# Substitutions in a minibinder against a bacterial SUF system NifU family Fe-S cluster assembly protein

The target was a bacterial Fe-S cluster assembly protein of the SUF system, NifU family.

Target sequence: MMNDLRDLYQELILEHSRKPRNFGKLDKYDYYERGSNPLCGDQYELFIKCDDRIISDISFSGSGCAISQASASVMTDVIKGKSIKTAQDYINGFSKVITNGEPSEGLPTRLQAFAGVHNFPVRVKCAILPWRILEAVIKKIEHLKNNNS

Starting minibinder sequence: PREKLEELLRKVKELEKLAEKGKVSYVSAYLKGYKYYKEFVKHASEEDKELFEEFKRTLKRIFRKAADND

Co-folded model of the target and the binder:
Amino acid sequence: MMNDLRDLYQELILEHSRKPRNFGKLDKYDYYERGSNPLCGDQYELFIKCDDRIISDISFSGSGCAISQASASVMTDVIKGKSIKTAQDYINGFSKVITNGEPSEGLPTRLQAFAGVHNFPVRVKCAILPWRILEAVIKKIEHLKNNNS
Amino acid sequence: PREKLEELLRKVKELEKLAEKGKVSYVSAYLKGYKYYKEFVKHASEEDKELFEEFKRTLKRIFRKAADND
């Protein structure tokens, strides 16, 4: 009870799970990826438009628990308009926040709120899933960059 | 003990006041307040419920303001 950090972020998670940001398929996109958590059935898709190494648009679709949906919603909202480098930094920082429970300078505050999941391995898997899908897309983008440089 | 918890509560409330006055950012106040929260839970017990709830309310206010500035 006394170590339960869920109370600090629960309102944010409920808001994003009920009214997710950037939900739906983009009309135009350059990259698509999907992922699932086979243990709990969370399933998500990402649609990404990338212009000159900037993620100019991003959306997600799918279903899952409140934590995974809130994670996807916040992720798309903070990633939209950011460079590939910044997106990589956010992936690394968020992974540390949810694994270690420690705040990370430079991350948007909404991502810091997920630190409360670190004591709950199932919830960590829910929170990270959208970010693993994003990481897969970034690997595709970086692969094409190396071929075109 | 209880004296340490009261000190931590005073510190997080001071962070909120400093942020309200513009002396520190709400993001910085949240990051430091979170470290105080971790220390608070190490020393707290069921007898400290009222202090714990006040600490959480204060940190949640700081968090909400910091998140608005994302």
């Amino acid at each position: 009870m006394m170590n339960d950090l869920r109370d600090l972020y629960q309102e944010l998670i409920l808001e994003h799970s009920r009214k997710p940001r950037n939900f739906g398929k983009l009309d135009k996109y350059d990259y698509y990826e999907r992922g699932s958590n086979p243990l709990c059935g969370d399933q998500y898709e990402l649609f990404i438009k990338c212009d000159d190494r900037i993620i100019s648009d991003i959306s997600f679709s799918g279903s899952g628990c409140a934590i995974s949906q809130a994670s996807a919603s916040v992720m798309t909202d903070v990633i939209k308009g950011k460079s590939i480098k910044t997106a990589q930094d956010y992936i690394n920082g968020f992974s540390k926040v949810i694994t270690n429970g420690e705040p990370s300078e430079g991350l948007p505050t909404r991502l810091q709120a997920f630190a409360g999941v670190h004591n709950f391995p199932v919830r960590v898997k829910c929170a990270i899933l959208p970010w693993r899908i994003l990481e897969a897309v970034i690997k595709k983008i970086e692969h094409l960059k190396n071929n075109n440089s | 003990p209880r004296e340490k918890l009261e000190e931590l509560l005073r510190k997080v409330k001071e962070l909120e006041k400093l942020a309200e006055k513009g002396k520190v950012s709400y993001v910085s106040a949240y990051l430091k307040g979170y470290k105080y929260y971790k220390e608070f839970v190490k020393h707290a017990s069921e007898e400290d419920k009222e202090l714990f709830e006040e600490f959480k309310r204060t940190l949640k206010r700081i968090f909400r303001k910091a998140a608005d500035n994302d």

All structures and binding effects described here were predicted by computation, and none was measured in the laboratory.

## Trial 1: L to Y at position 31

The variant with L to Y at position 31, in the binder's second helix, was predicted to bind more strongly than the starting design. The starting design had no reliable placement on the target, whereas the new Y31 packed against target P103 and formed a hydrogen bond with target Q112. Tyrosine offers a flat face for a proline ring and a hydroxyl for a polar partner, and this combination may have helped the binder settle. The variant became the parent sequence, the running best against which the next substitution was compared.

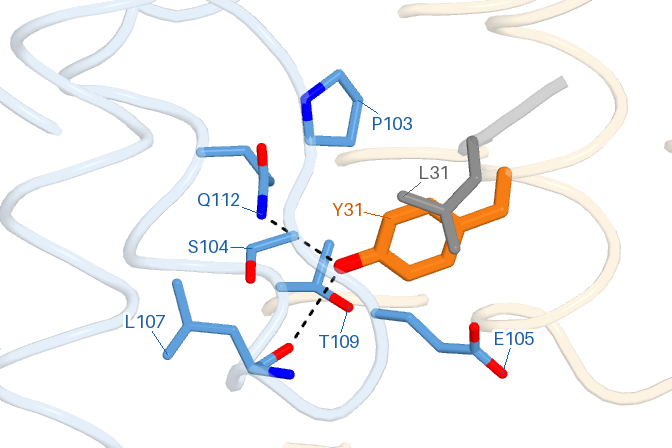
The substitution L to Y at position 31 near target P103 and Q112, with the old side chain in gray, the new one in orange and target residues in blue. Only one of the repeated predictions is pictured each time, with dashes for its possible hydrogen bonds; some don't hold up in repeat predictions, and the text doesn't count them.

## Trial 2: A to G at position 66

Changing A to G at position 66, in the third helix, was favorable for predicted binding. A66 had packed against target T109, which G66 only grazed. Elsewhere, binder Y30 gained packing with target Q112, binder F63 gained packing with target R110, and binder K38 formed a hydrogen bond to the backbone of target G101. Binder E53 no longer lay close to the like-charged target D7, although the hydrogen bonds from binder Y30 to target Y9 and from binder Y31 to target Q112 were lost.

Glycine usually costs helix stability, but removing the methyl group may have let the binder sit more comfortably against the target. G66 was carried forward.

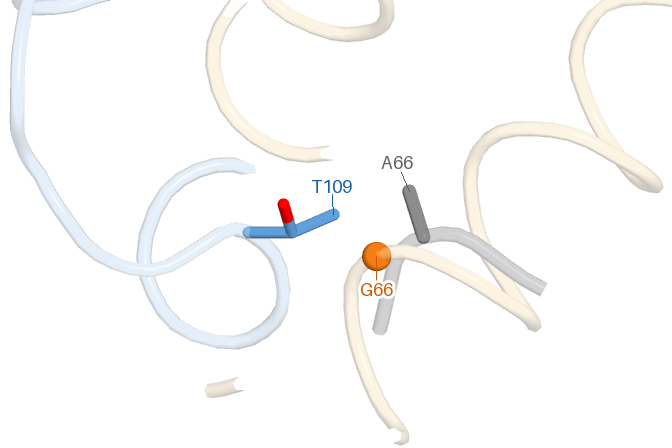
The substitution A to G at position 66, beside target T109.

## Trial 3: Y to R at position 34

When Y to R at position 34 was tried, modelled binding dropped. Y34, in the second helix, had packed against target L5 and P103, and the arginine variant could not be placed with confidence. A flexible, charged side chain was probably a poor replacement for a broad ring between these nonpolar residues. The parent sequence kept Y34.

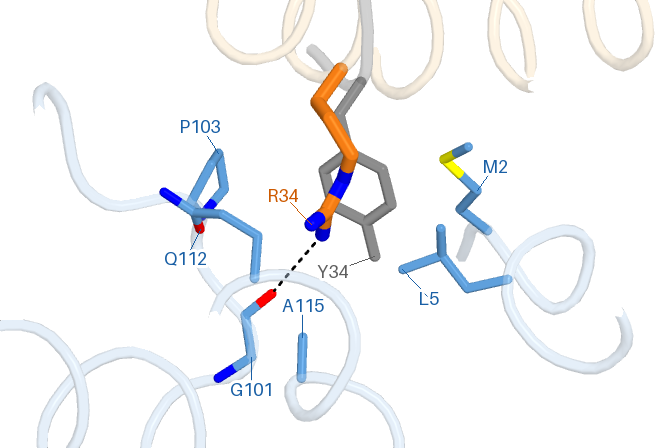
The substitution Y to R at position 34, with target residues including L5, P103 and A115.

## Trial 4: G to Q at position 66

As a result of G to Q at position 66, predicted affinity decreased sharply. G66 had made only marginal contact with target T109, and with glutamine there was no dependable binding orientation. Together with the earlier gain on removing alanine, this suggested that the position had little room for a side chain. G66 was retained.

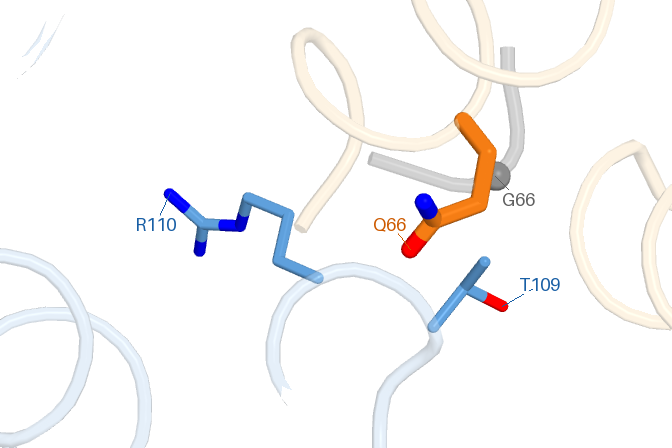
The substitution G to Q at position 66, near target T109 and R110.

## Trial 5: Y to R at position 37

After Y to R at position 37, the computed affinity for the target was lower. Y37, roughly a helical turn beyond Y34, had also packed against target L5, and arginine again left the complex without a well-defined arrangement. The leucine appeared to be better served by a ring than by a long, charged side chain. The substitution was discarded.

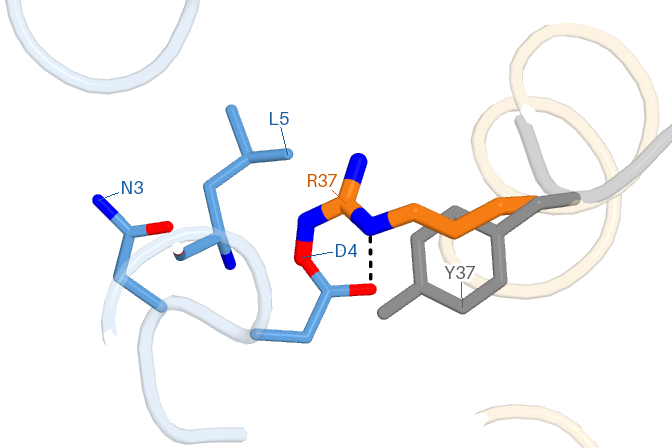
The substitution Y to R at position 37, near target N3, D4 and L5.

## Trial 6: D to N at position 48

The variant with D to N at position 48 was expected to bind about as strongly as the parent sequence. Neither residue made a persistent target contact from this binder loop, which may explain why removing the charge mattered little. Binder K56 gained packing with target L5, but without a clear benefit, and D48 was kept.

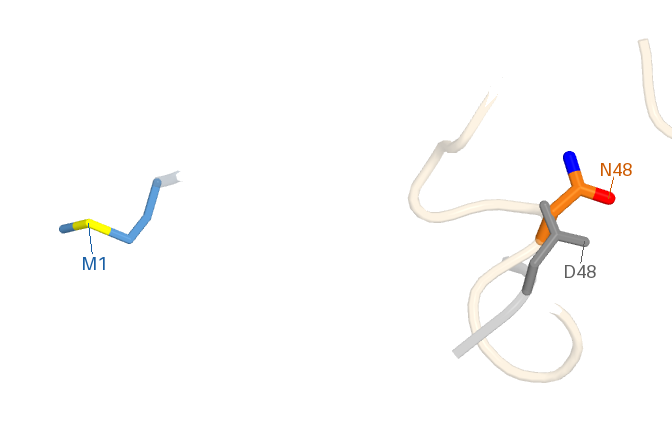
The substitution D to N at position 48, shown with target M1.

## Trial 7: K to W at position 60

Changing K to W at position 60 was strongly unfavorable for predicted binding. K60, in the third helix, had packed against target L8, as the hydrocarbon part of a lysine can. The tryptophan variant had no convincing fit to the target. Although hydrophobic, the rigid indole may have been too bulky, and it also removed a positive charge from the vicinity of acidic target D7 and E11. K60 remained in place.

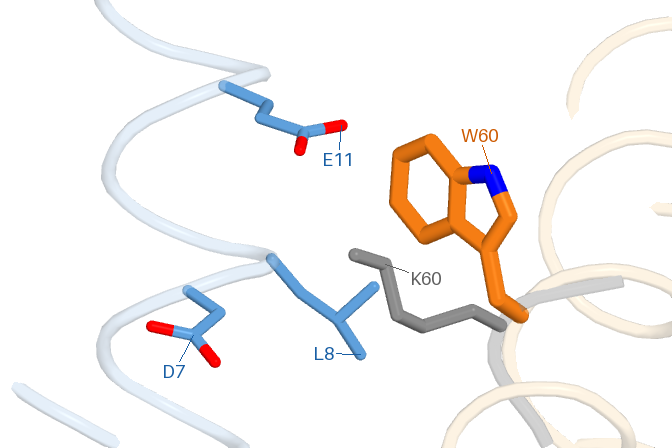
The substitution K to W at position 60, near target D7, L8 and E11.

## Trial 8: K to M at position 56

With K to M at position 56, binding rose according to the model. K56, in the third helix, had only brushed target D4, L5 and D7, whereas M56 packed against D4 and L5. Methionine is long and flexible like lysine but has no charged tip to keep hydrated, which probably let it lie closer to the leucine. Despite the acidic neighbors, nonpolar packing seemed more useful here than charge. M56 entered the parent sequence.

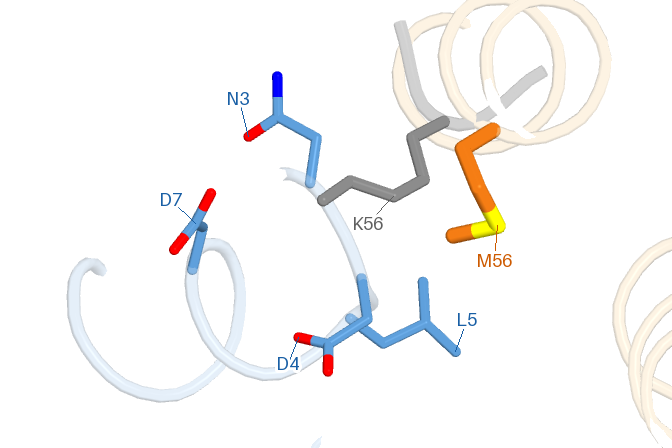
The substitution K to M at position 56, near target D4, L5 and D7.

## Trial 9: Y to H at position 37

Following Y to H at position 37, predicted affinity held about steady. H37 packed against target L5, as Y37 had done. In contrast to arginine, histidine preserved a flat ring, suggesting that a ring mattered more here than the tyrosine hydroxyl. With no clear gain, the parent sequence kept Y37.

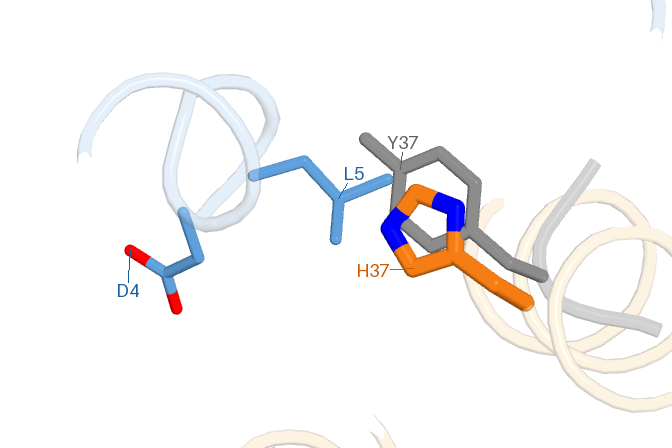
The substitution Y to H at position 37, beside target D4 and L5.

## Trial 10: F to Y at position 52 and A to V at position 67

After F to Y at position 52 and A to V at position 67 were made together, the modelled affinity was lower. The two positions lay toward opposite ends of the third helix. F52 had packed against target M1, and Y52 packed against both M1 and D4, while V67 packed against target R110 just as A67 had. These contacts did not explain the decline, and this trial could not assign it to either substitution. The pair was not adopted.

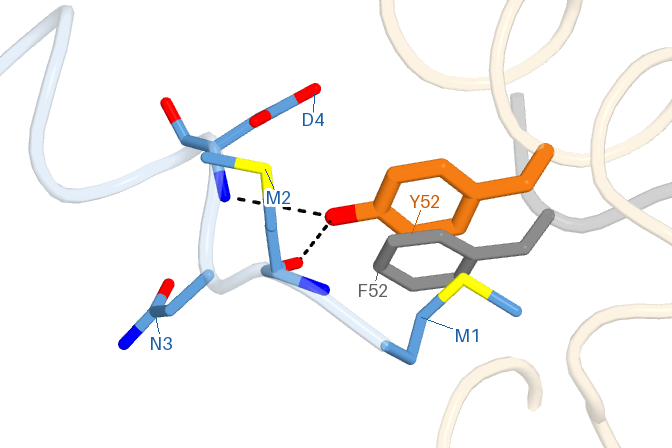
The substitution F to Y at position 52 in the double variant, near target M1 and D4.

## Trial 11: K to M at position 49

The variant with K to M at position 49 was predicted to bind less strongly. K49, early in the third helix, had no lasting target contact, while M49 packed against target M2. The contacts gave no reason for the loss, though packing on a potentially mobile chain end may be worth little. K49 was retained.

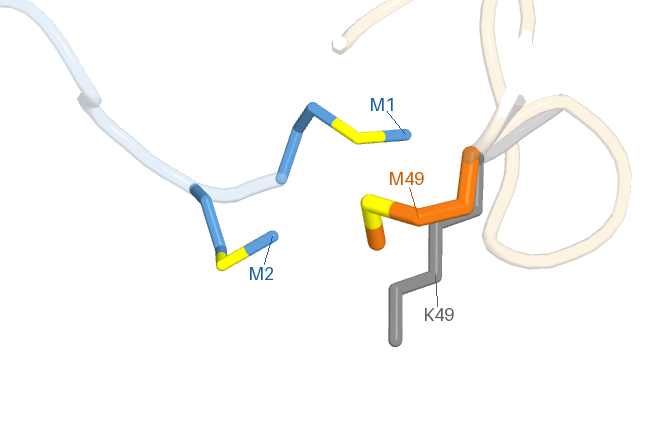
The substitution K to M at position 49, near target M1 and M2.

## Trial 12: Y to R at position 30

Changing Y to R at position 30 was highly unfavorable for computed binding. Y30, in the second helix, had packed against target T109 and Q112, and the arginine variant lacked a reliable position on the target. Loss of the aromatic surface was a likely cause, perhaps compounded by placing a positive charge in the neighborhood of target R110. The parent sequence was unchanged.

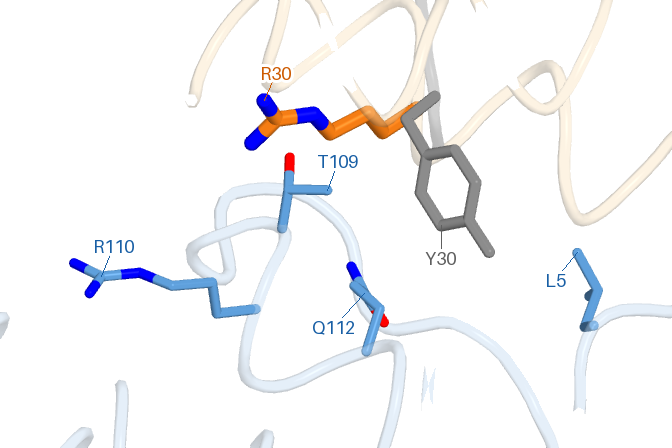
The substitution Y to R at position 30, with the variant overlaid on the parent's pose near target T109, R110 and Q112.

## Trial 13: R to Y at position 64

When R to Y at position 64 was tried, binding dropped in the model. R64, in the third helix, had packed against target L8 and formed a salt bridge with target E11. Y64 packed against both and formed a hydrogen bond with E11. A neutral hydroxyl apparently did not make up for the lost charge pairing, even with added packing. R64 was kept.

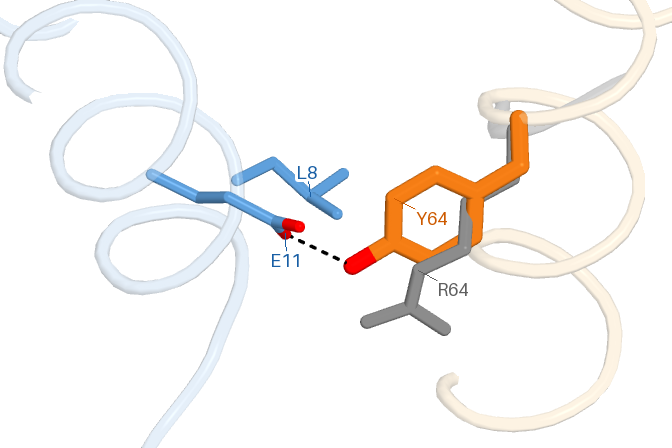
The substitution R to Y at position 64, beside target L8 and E11.

## Trial 14: V to S at position 27 and Y to F at position 30

As a result of V to S at position 27 and Y to F at position 30, predicted affinity increased. Both lay in the second helix. S27, like V27, made only glancing contact with target L107 and T109. F30 kept the packing of Y30 against target T109 and Q112 and also reached target L8. A ring without a hydroxyl may have suited that leucine, but neither substitution was tested alone, so the gain could be credited only to the pair. Both were carried forward.

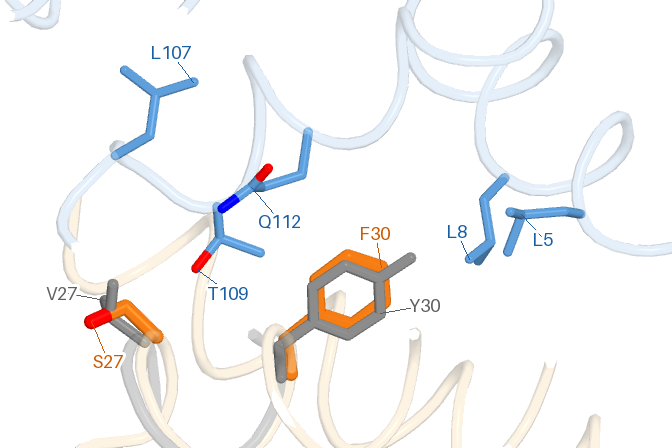
The substitutions V to S at position 27 and Y to F at position 30, with target residues including L8, L107, T109 and Q112.

## Trial 15: Y to V at position 34

After Y to V at position 34, the expected affinity for the target was lower. In the current parent sequence, Y34 packed against target L5, P103 and A115. V34 reached only P103, and binder M56 also lost its packing with L5. Since both arginine and valine had fared worse, the position seemed to need the breadth of a ring, with neither length nor hydrophobicity alone being sufficient. Y34 was retained.

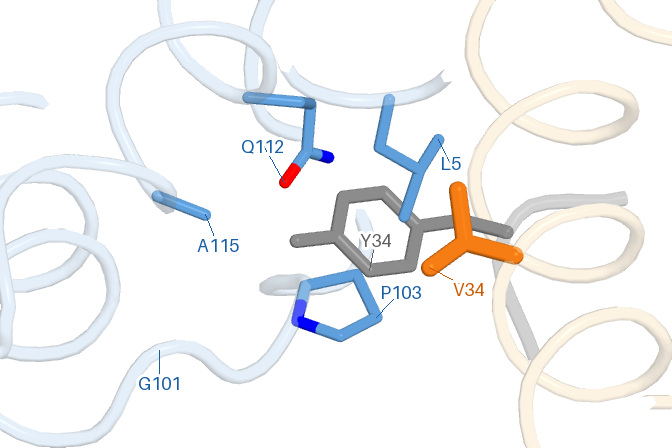
The substitution Y to V at position 34, with target residues including L5, P103 and A115.

## Trial 16: F to Y at position 52

The variant with F to Y at position 52 alone was predicted to bind more strongly. F52 had packed against target M1 and D4, whereas Y52 packed against M1 and formed a hydrogen bond to its backbone, which may have helped to anchor the binder. Other contacts shifted as well. Binder F30 gained target Y9 and P103 and lost T109, binder Y34 exchanged target A115 for E102, and binder K60 lost a salt bridge with target D7.

The result suggested that valine at position 67 had been the liability in trial 10, although the parent sequence had since changed at positions 27 and 30. Y52 was carried forward.

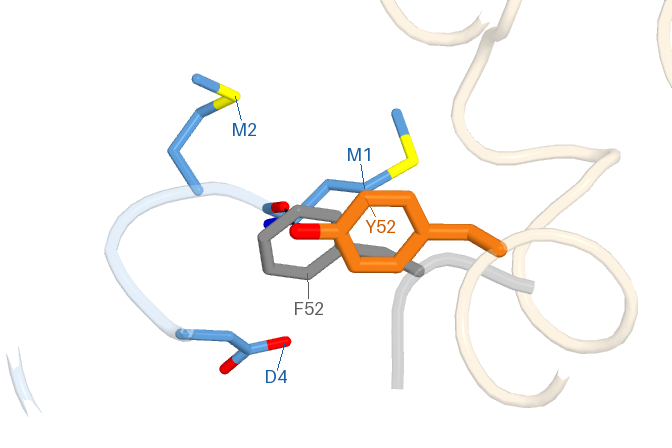
The substitution F to Y at position 52, near target M1, M2 and D4.

## Trial 17: Y to E at position 52

Changing Y to E at position 52 was strongly unfavorable for modelled binding. The packing and hydrogen bond with target M1 disappeared, and E52 lay close to the similarly charged target D4. Binder F30 and Y34 gave up their newly gained contacts and returned to target T109 and A115, respectively, while binder K38 formed a hydrogen bond to the backbone of target G101. Charge repulsion and loss of the ring probably both contributed. Y52 was kept.

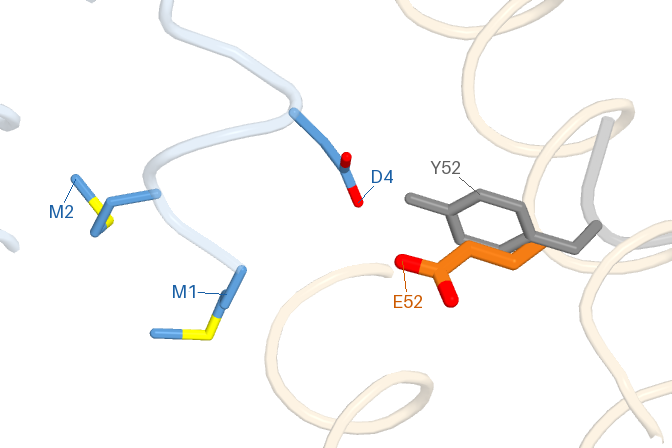
The substitution Y to E at position 52, near target M1, M2 and D4.

## Trial 18: S to L at position 45

With S to L at position 45, predicted binding fell. Both residues made only slight contact with target M1 from the loop preceding the third helix. Farther away, binder F30 traded target Y9 and P103 for L8 and T109, and binder Y34 traded target E102 for A115. The local contacts did not explain the loss, which may have arisen indirectly from a shift in how the binder sat. S45 was retained.

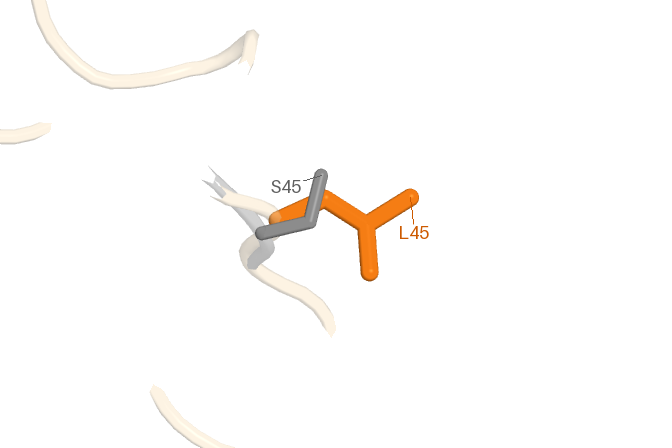
The substitution S to L at position 45, with the parent binder overlaid on the variant's pose and no target residue near enough to be drawn.

## Trial 19: Y to W at position 26

Following Y to W at position 26, computed affinity was essentially unchanged. Both side chains only skimmed target T109 from the second helix, so the larger ring apparently found no further surface to cover. The parent sequence kept Y26.

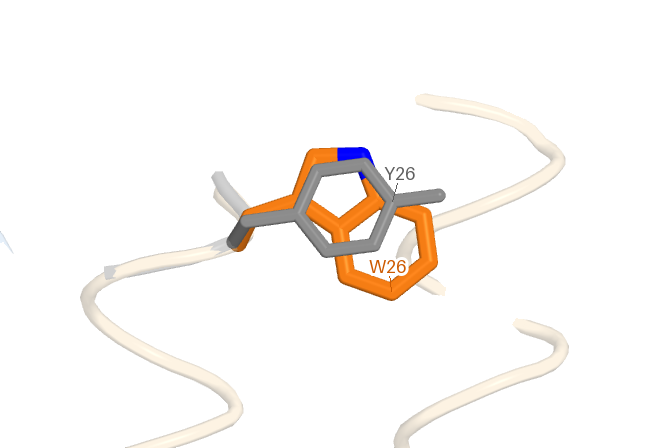
The substitution Y to W at position 26, with no target residue near enough to be drawn.

## The final design

The best design was the variant from trial 16, which differed from the start by S27, F30, Y31, Y52, M56 and G66. It was predicted to bind far better than the starting design, and its interface was modelled with confidence.

Final minibinder sequence: PREKLEELLRKVKELEKLAEKGKVSYSSAFYKGYKYYKEFVKHASEEDKELYEEFMRTLKRIFRKGADND

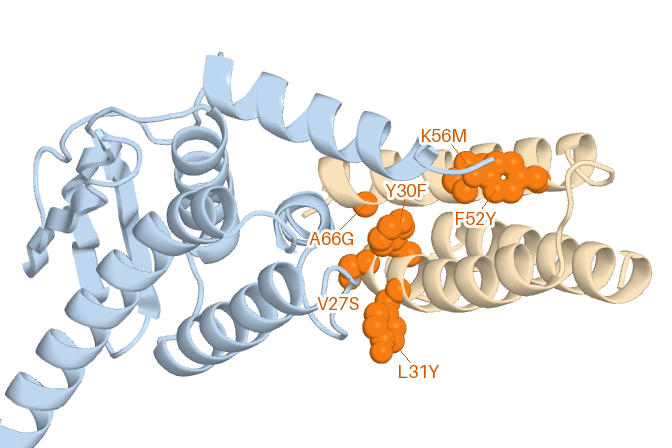
The final complex, with the target in pale blue, the binder in pale orange and the side chains that differ from the start as orange spheres.

## What the predictions favored for this target

The predictions favored rings along the binder's second helix, facing the target's N-terminal helix and the loop around P103. Binder F30 packed against target Y9, P103 and Q112, Y31 against P103, S104 and E105, and Y34 against L5, E102 and P103. Binder Y37 covered target L5, a role that histidine could also fill.

On the third helix, the models preferred a tyrosine at position 52 that could hydrogen bond to the target M1 backbone, a methionine at 56 against target D4 and L5, and a glycine at 66 near target T109. Binder L59 packed against target L5, and F63 against L8, Y9, L12 and T109, although neither position was varied. Binder A44 and A67, packing on target M1 and R110 respectively, were also never varied alone.

Charge was favored where it had a complementary partner. Binder R64 paired with target E11 and outperformed tyrosine, while binder K60 lay against target D4 and L8. The untested binder residues K38 and D70 formed salt bridges with target E102 and R110, respectively, and D70 also hydrogen bonded to the backbone of T109 and R110.

The predictions argued against arginine at binder positions 30, 34 and 37, a short side chain at 34, an acidic one at 52, and added bulk at 60 or 66. Larger nonpolar residues at the peripheral positions 26, 45 and 49 brought no predicted benefit, and those at 45 and 49 were detrimental.